# Substitutions in an antibody Fv against a bacterial MIP18 family-like protein

The starting design is an antibody Fv that sits across several loops of a bacterial MIP18 family-like domain-containing protein. All structures and effects on binding described here are computed, not measured.

Target: MKQFVPLKLDDSENHEKPVQQELPPSDAPVVDRIIANIKTVYDPEIPVDIFSLGLIYSVRFYEETKKAEVVMTLTSPGCFAAGMIPGQVEQKVLEVPEVETVHVELTFDPPWDKSMMSEAAKLELGFW

Starting design: VH: QVQLQQSGTELKKPGASVKISCKATGYTKTTTLIEWIKQRPGHGLEWIGEISLNTGQANYNENFKGKATFTANTSSNTVYMQLSSLTSEDSAVYYCARKKRFKGLPYWGQGTLVTVSA VL: DIVMTQSQKFMSTSVGDRVSVTCKASQNVHDWLAWYQEKPGQSPKTLIYSATYRASGVPDRFTGSASGTDFTLTITNVQSEDLAEYFCQQHYAYPFTFGGGTKLEIK

Backbone model:
Amino acid sequence: MKQFVPLKLDDSENHEKPVQQELPPSDAPVVDRIIANIKTVYDPEIPVDIFSLGLIYSVRFYEETKKAEVVMTLTSPGCFAAGMIPGQVEQKVLEVPEVETVHVELTFDPPWDKSMMSEAAKLELGFW
Amino acid sequence: QVQLQQSGTELKKPGASVKISCKATGYTKTTTLIEWIKQRPGHGLEWIGEISLNTGQANYNENFKGKATFTANTSSNTVYMQLSSLTSEDSAVYYCARKKRFKGLPYWGQGTLVTVSA
Amino acid sequence: DIVMTQSQKFMSTSVGDRVSVTCKASQNVHDWLAWYQEKPGQSPKTLIYSATYRASGVPDRFTGSASGTDFTLTITNVQSEDLAEYFCQQHYAYPFTFGGGTKLEIK
Repeated sequence: MKQFVPLKLDDSENHEKPVQQELPPSDAPVVDRIIANIKTVYDPEIPVDIFSLGLIYSVRFYEETKKAEVVMTLTSPGCFAAGMIPGQVEQKVLEVPEVETVHVELTFDPPWDKSMMSEAAKLELGFW
Repeated sequence: QVQLQQSGTELKKPGASVKISCKATGYTKTTTLIEWIKQRPGHGLEWIGEISLNTGQANYNENFKGKATFTANTSSNTVYMQLSSLTSEDSAVYYCARKKRFKGLPYWGQGTLVTVSA
Repeated sequence: DIVMTQSQKFMSTSVGDRVSVTCKASQNVHDWLAWYQEKPGQSPKTLIYSATYRASGVPDRFTGSASGTDFTLTITNVQSEDLAEYFCQQHYAYPFTFGGGTKLEIK
């Protein structure tokens, strides 16, 4: 049910470290490279990438079918950019060479809230 | 910092149209979304819709589709609302306001009075 | 459409009092709720955003709170300049509806 949380890949912080704006090496896991590409998608109102906003709930890559699946949300259903952001995610995920197809699921369950943002995004927007 | 200046009072006959301007002044670095709001005496506030000053894309309250049309002139930082086929029910003060994500409407124009009478 | 209901159209109070203006959403709007103050002859001004955050320059005697779909603007130590109409608005889902307003009179 509501098993998705934006922190699933911020938990990679327990692995390497805050590789913030840098692209991962070409031999990094496919999921890490997918996430790096997703981090290049920005909200048009907010100068923060959608991953730092906490909009990405899940990223999976299926080796057998070369399919990527992304579960994501928006800050609310009344987001002005709702018609554009999922398509931009799809485009960026398809730029990863191993990915042949992608499915982007938009959900509001669980609903997004401000606690899902990175600390940097919270500071940028004045929420702490 | 950001100010919204609206065009002045309009006196119109039923069946006419009117075009109200809202010019954003001051410095802004990000996408600017402008909402249009109707206020009739005794009827509170009605959300008409919103427009991106940057792209001209708009979302309308269904109740105002066919009545209101938004346009934008990006080079002059101005958005417009045209009201068509005016009736006495269109007599109101119309506000433009800048939306900021999470912060409601921190900037409001001064309002434009539109009066429709025979 | 999400209906925002302010059940009290008029409220009367005295300087120094505590007053609460209420707003109920017909659906969950989470914290996407703002409160506006419209003084006579002036444009509306944002008091509270995200249900509980005071806008810049707003005195701390204005407090926003929420419980589920019930939202409250509380004004403590009411001042004569608080004579205004108070509106809530949700920005969760289109169309971004307003409450009907509450006119606060100061005796």

Binder residues are labelled HC (heavy chain) or LC (light chain), and unlabelled residues belong to the target. Numbering is sequential along each chain, not by an antibody scheme.

HC Arg101 forms salt bridges with Asp43 and Glu45, while HC Phe102 lies against Ile46, Thr75, Trp112, Lys114 and Phe127. HC Leu33, HC Glu50, HC Ser52 and HC Gln57 surround Phe80. CDR-L3 follows the loop from Ser76 to Phe80, and LC Asp31 and LC Ser50 make polar contacts with Lys114. Each variant is built on the working design, the best so far, and compared with it.

## HC Q57W/LC H30D

With HC Q57W/LC H30D, the binder is predicted to grip the target far worse. HC Trp57 meets Phe80 as the glutamine did, but HC Glu50 loses that contact while HC Thr31 picks it up. LC Asp30 only grazes Pro111, where the histidine ring rested. Crowding around Phe80 or the lost ring could be responsible, and neither substitution is kept.

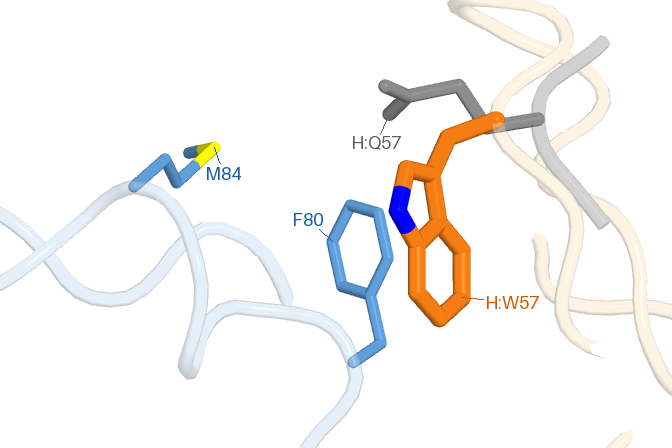
HC Q57W beside Phe80 and Met84, with the old side chain gray, the new one orange and target residues blue. Only one of the repeated predictions is pictured each time, with dashes for its possible hydrogen bonds; only those that persist from model to model count as bonds in the text.

## LC Y94W/F96T

Next is LC Y94W/F96T, modelled as a far looser binder. LC Trp94 spreads over Gly78, Cys79 and Phe80, trading the tyrosine's hydrogen bond to the Phe80 backbone for one to Gly78. LC Thr96 falls short of Gly78, which the phenylalanine covered. Glycine leaves its backbone exposed, so a flat ring may suit it better than a short, branched side chain.

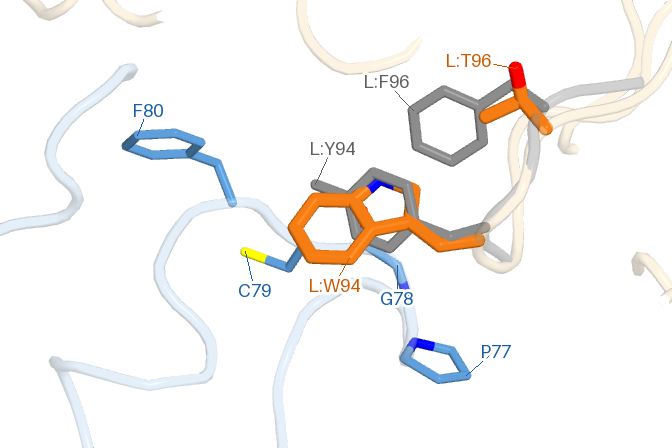
LC Y94W/F96T with Pro77, Gly78, Cys79 and Phe80.

## HC K99R/LC S50F

HC K99R/LC S50F appears to improve predicted binding. HC Arg99 hydrogen-bonds to the Gly78 backbone, which the lysine hardly reached. LC Phe50 gives up the serine's hydrogen bond to Lys114 and lies against both Lys114 and Phe127. Lysine's long hydrocarbon stem can make a good partner for a ring. Either change could be helping, and both enter the working design.

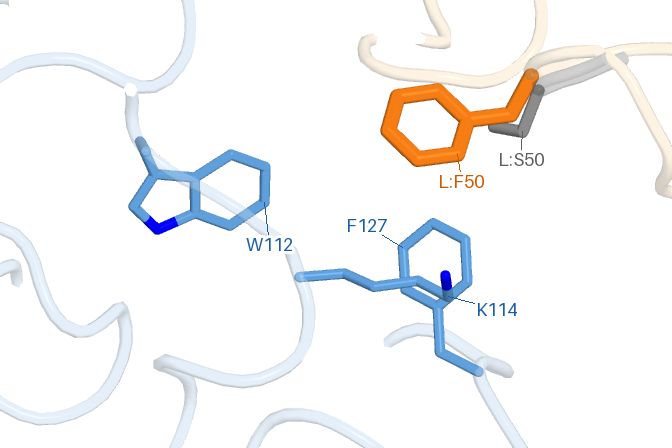
LC S50F with Trp112, Lys114 and Phe127.

## LC Y53G/Y92M

LC Y53G/Y92M yields a binder expected to hold the target far less firmly. LC Gly53 loses the tyrosine's contacts with Lys114 and Phe127. LC Met92 retains the backbone hydrogen bond to Gly78 but no longer rests against Ser76 and Pro77. Removing two rings from separate patches plausibly explains the drop.

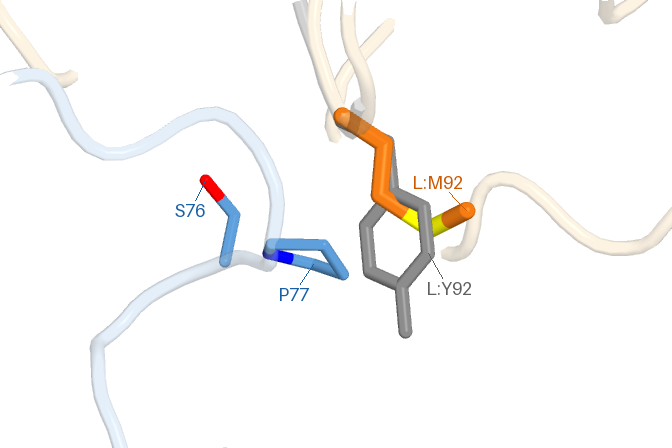
LC Y92M near Ser76 and Pro77, with the old binder superimposed on the new pose.

## LC W32F/A93Y

The LC W32F/A93Y variant is a keeper, with better predicted binding. LC Phe32 lacks the tryptophan's hydrogen bond to the Thr75 backbone, but stays against Thr75 and Ser76 and adds Trp112. LC Tyr93 reaches Pro77, where the alanine merely brushed Gly78. Aromatic rings often stack well on proline, and the added nonpolar contact seems to outweigh lost hydrogen bonds, including the one from HC Arg99.

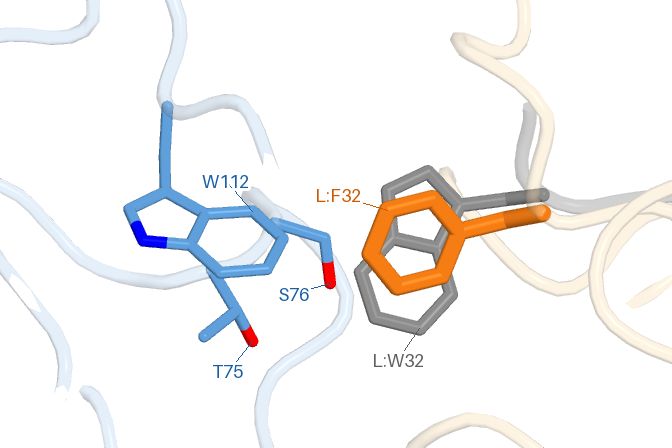
LC W32F with Thr75, Ser76 and Trp112.

## HC E50Y/LC Y94L

HC E50Y/LC Y94L is predicted to leave the binder about as able to bind as before. HC Tyr50 takes over the glutamate's contact with Phe80. LC Leu94 keeps Gly78 but loses Cys79 and the hydrogen bond to the Phe80 backbone. Both changes may be tolerated, or they may cancel. The working design stays as it is.

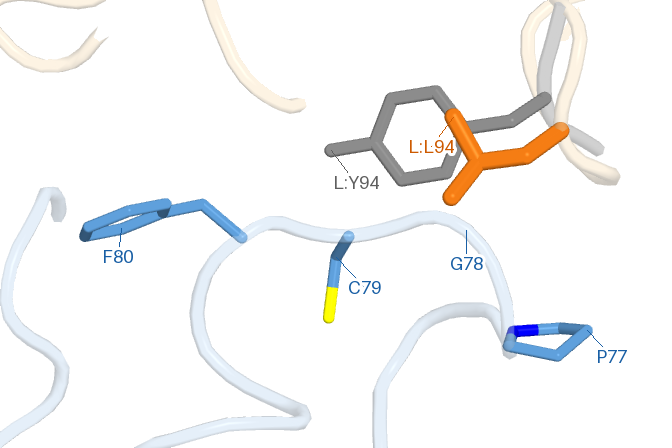
LC Y94L with Pro77, Gly78, Cys79 and Phe80.

## HC T31R/LC Y93H

With HC T31R/LC Y93H, the modelled grip is worse. HC Arg31 preserves the backbone-to-backbone hydrogen bond with Pro44 but loses a second one, presumably made by the threonine hydroxyl. LC His93 still meets Pro77, with a smaller, more polar ring. Either difference could account for the decline.

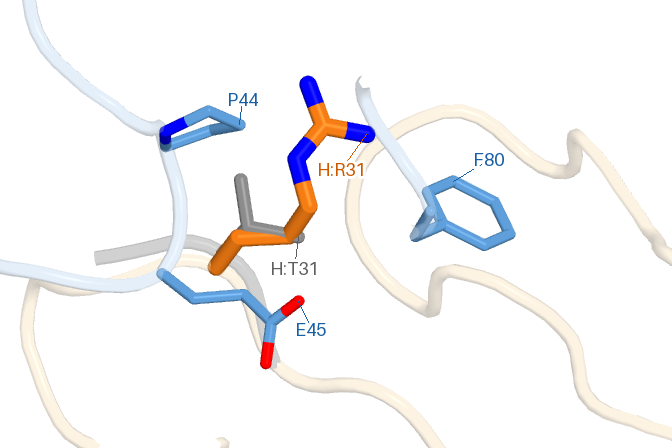
HC T31R with Pro44, Glu45 and Phe80.

## HC R101K/LC Y49W

This variant, HC R101K/LC Y49W, is predicted to bind more tightly. HC Lys101 keeps the arginine's salt bridges with Asp43 and Glu45 and its hydrogen bond to Thr75, and fits closely against Asp43 and Thr75. LC Trp49, a framework residue, reaches Gly126 and Phe127, where the tyrosine had no consistent contact. The larger ring probably extends the aromatic patch around Phe127. Both substitutions are carried forward.

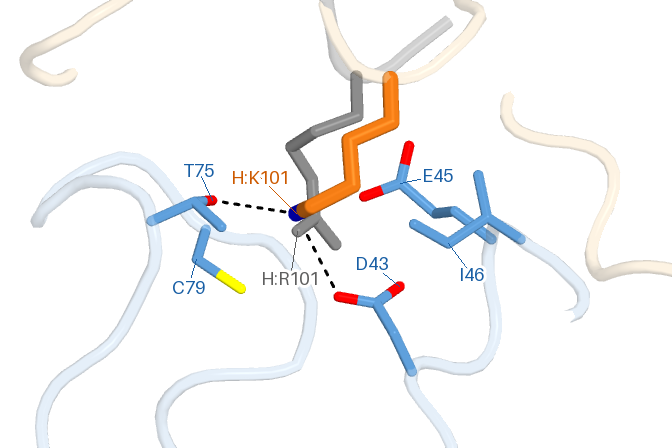
HC R101K with Asp43, Glu45, Ile46, Thr75 and Cys79.

## HC T30L/LC Y94F

HC T30L/LC Y94F appears to impair binding in the prediction. Each substitution removes a hydroxyl. HC Leu30 still touches Glu45 and Ile46 but loses the hydrogen bond to the Glu45 backbone. LC Phe94 loses its bond to the Phe80 backbone and its Cys79 contact. The leucine variant at LC 94 lost the same contacts without a net penalty, which tentatively points to HC 30.

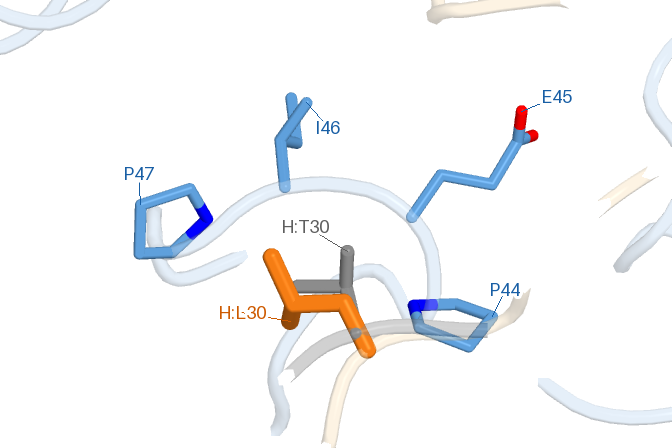
HC T30L near Pro44, Glu45, Ile46 and Pro47, with the old binder superimposed on the new pose.

## HC L33I/K101R

HC L33I/K101R yields a binder expected to grip about as firmly as the working design, which is retained. HC Ile33 meets Glu45 and Phe80 just as leucine does, and HC Arg101 makes the same salt bridges as lysine. Either cation seems to serve, hinting that LC Trp49 supplied much of the earlier gain.

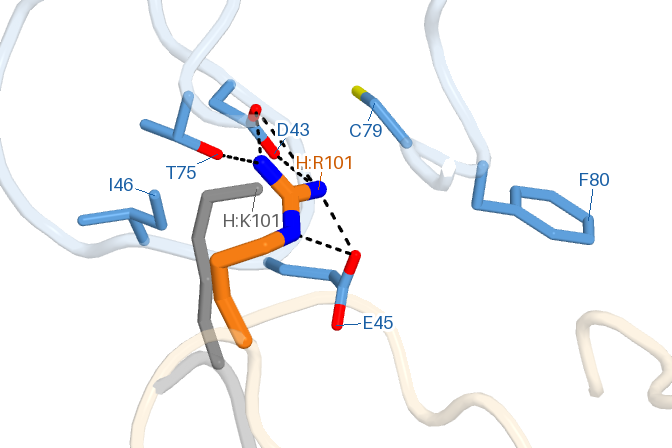
HC K101R with Asp43, Glu45, Ile46, Thr75, Cys79 and Phe80.

## HC Q57M/R99W

The HC Q57M/R99W variant is one to drop, as predicted binding is worse. HC Met57 has only a marginal hold on Phe80 compared with glutamine. HC Trp99 gains a hydrogen bond to Glu45, which the arginine only skirted. That bond may not repay the looser Phe80 contact or the loss of positive charge near an acidic loop.

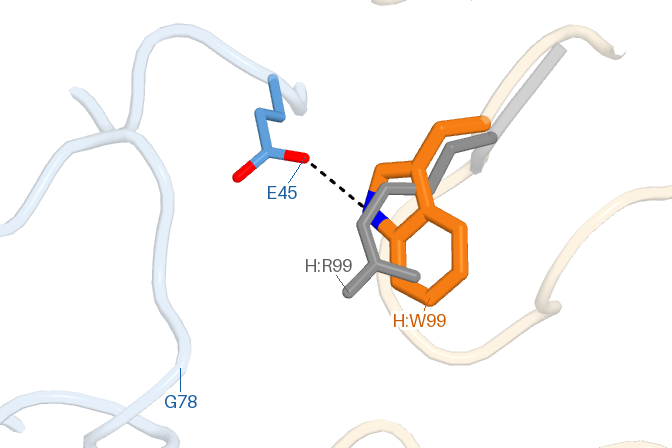
HC R99W with Glu45 and Gly78.

## HC L33H/LC Y92L

HC L33H/LC Y92L is predicted to leave the binder far less able to bind, and the Fv adopts a different pose. HC His33 leaves Glu45 and Phe80 for Arg60, Tyr62 and Glu69. LC Leu92 meets Ile35 instead of Ser76, Pro77 and Gly78. These new contacts more likely reflect loss of the original fit than a useful second site.

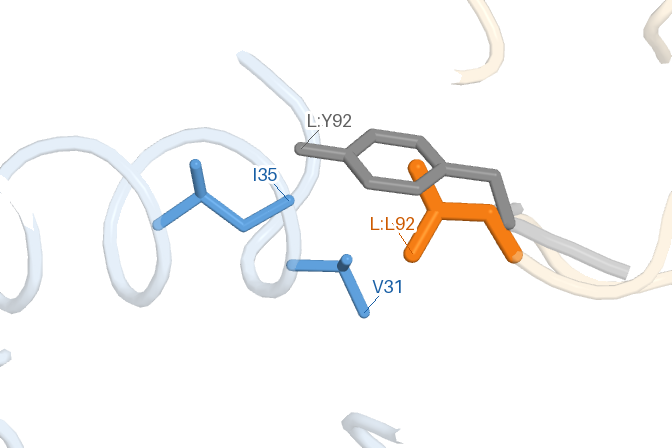
LC Y92L near Val31 and Ile35, with the old binder superimposed on the new pose.

## LC H30Y/F50S

With LC H30Y/F50S, the computed grip weakens. LC Tyr30 rests on Pro111 as the histidine did. LC Ser50 gives up Lys114 and scarcely reaches Phe127. LC Asp31 regains its salt bridge with Lys114, but also sits close to the like-charged Asp113. The missing ring at LC 50 is the likelier cause.

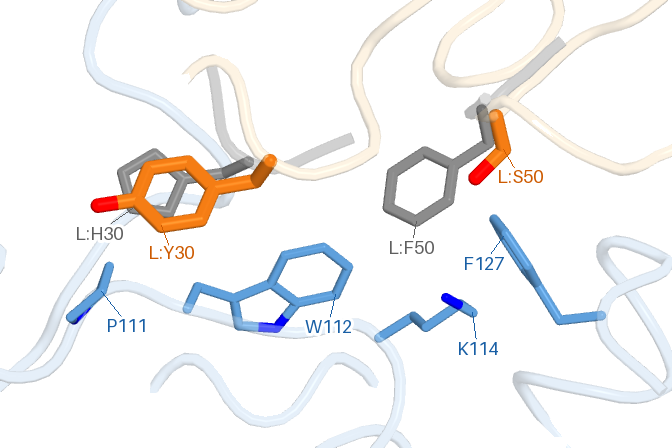
LC H30Y/F50S with Pro111, Trp112, Lys114 and Phe127.

## HC F102R/LC Y92R

Here the substitutions are HC F102R/LC Y92R, and predicted binding is far weaker. No reliable pose emerges, so the new contacts are unknown. HC Phe102 had nestled among Thr75, Trp112, Leu125 and Phe127, and LC Tyr92 had covered Ser76 and Pro77. Burying charge on these uncharged surfaces would probably be costly.

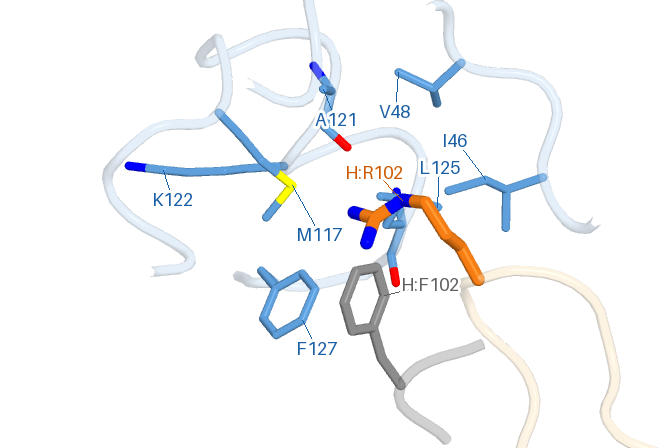
HC F102R near Ile46, Leu125 and Phe127, with the variant superimposed on the earlier design's pose.

## LC Y53R/F96Y

LC Y53R/F96Y appears to impair modelled binding severely. LC Arg53 keeps the tyrosine's contact with Phe127 but puts a positive charge beside Lys114. LC Tyr96 stays on Gly78 and adds a hydrogen bond to its backbone. Charge repulsion is the obvious suspect, although the extra hydroxyl may also fit poorly.

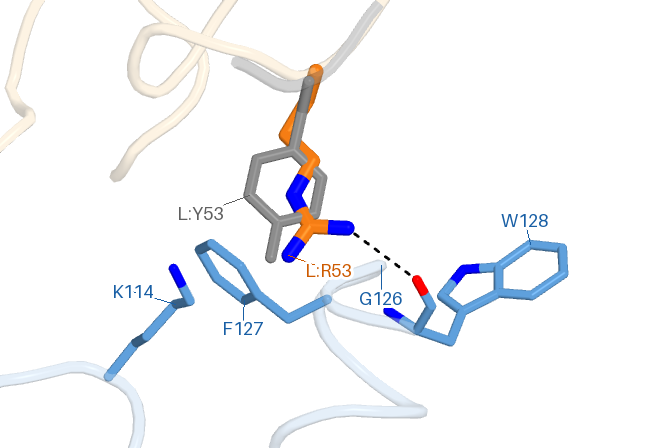
LC Y53R with Lys114, Gly126, Phe127 and Trp128.

## HC F102Y/LC F96W

HC F102Y/LC F96W yields a binder predicted to grip less firmly. HC Tyr102 keeps the phenylalanine's contacts and adds Ile46, but neighbouring HC Lys101 loses its salt bridge with Glu45. LC Trp96 has little contact left with Gly78. The larger rings may disturb an already close fit.

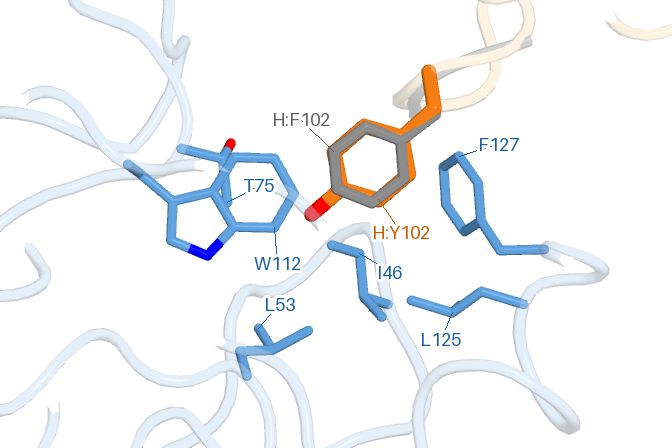
HC F102Y with Ile46, Leu53, Thr75, Trp112, Leu125 and Phe127.

## LC F50S/Y53N

The LC F50S/Y53N variant is another to set aside, with worse predicted binding. Both rings had lain against Lys114 and Phe127. LC Ser50 now only brushes those residues, and LC Asn53 just grazes Gly126. The salt bridge from LC Asp31 to Lys114 returns, but again seems not to make up for lost aromatic contact.

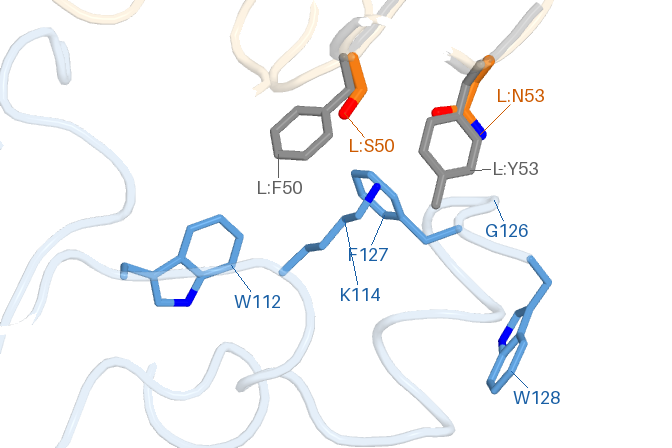
LC F50S/Y53N with Trp112, Lys114, Gly126, Phe127 and Trp128.

## The final design and what this target wants

The best design overall carries HC K99R/R101K and LC W32F/Y49W/S50F/A93Y. It is predicted to bind far better than the start, with a confidently modelled interface.

Final design: VH: QVQLQQSGTELKKPGASVKISCKATGYTKTTTLIEWIKQRPGHGLEWIGEISLNTGQANYNENFKGKATFTANTSSNTVYMQLSSLTSEDSAVYYCARRKKFKGLPYWGQGTLVTVSA VL: DIVMTQSQKFMSTSVGDRVSVTCKASQNVHDFLAWYQEKPGQSPKTLIWFATYRASGVPDRFTGSASGTDFTLTITNVQSEDLAEYFCQQHYYYPFTFGGGTKLEIK

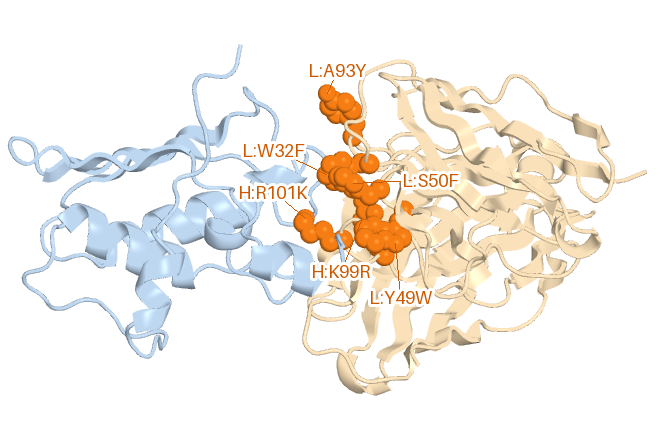
The final complex, with the target pale blue, the binder pale orange and side chains that differ from the start as orange spheres.

Because the substitutions came in pairs, preferences at single positions are inferences. The predictions chiefly favor aromatic coverage. Around Lys114, Gly126 and Phe127, that means LC Trp49, LC Phe50 and LC Tyr53. Along Thr75 to Gly78, it means LC Phe32, LC Tyr92, LC Tyr93 and LC Phe96, with HC Phe102 between the two patches.

The acidic loop at Asp43 and Glu45 appears to want lysine or arginine at HC 101, with HC Thr30 and HC Thr31 hydrogen-bonding to its backbone. Near Phe80, the predictions accept leucine or isoleucine at HC 33 and favor keeping HC Gln57. HC 50 and LC 94 show some latitude, at least when changed together.

The predictions argue against positive charge beside Lys114, arginine in place of HC Phe102 or LC Tyr92, and small polar residues in place of the rings over Phe127. Bigger is not automatically better either: every variant that replaces LC Phe96, whether with a smaller or a larger residue, is predicted to bind worse.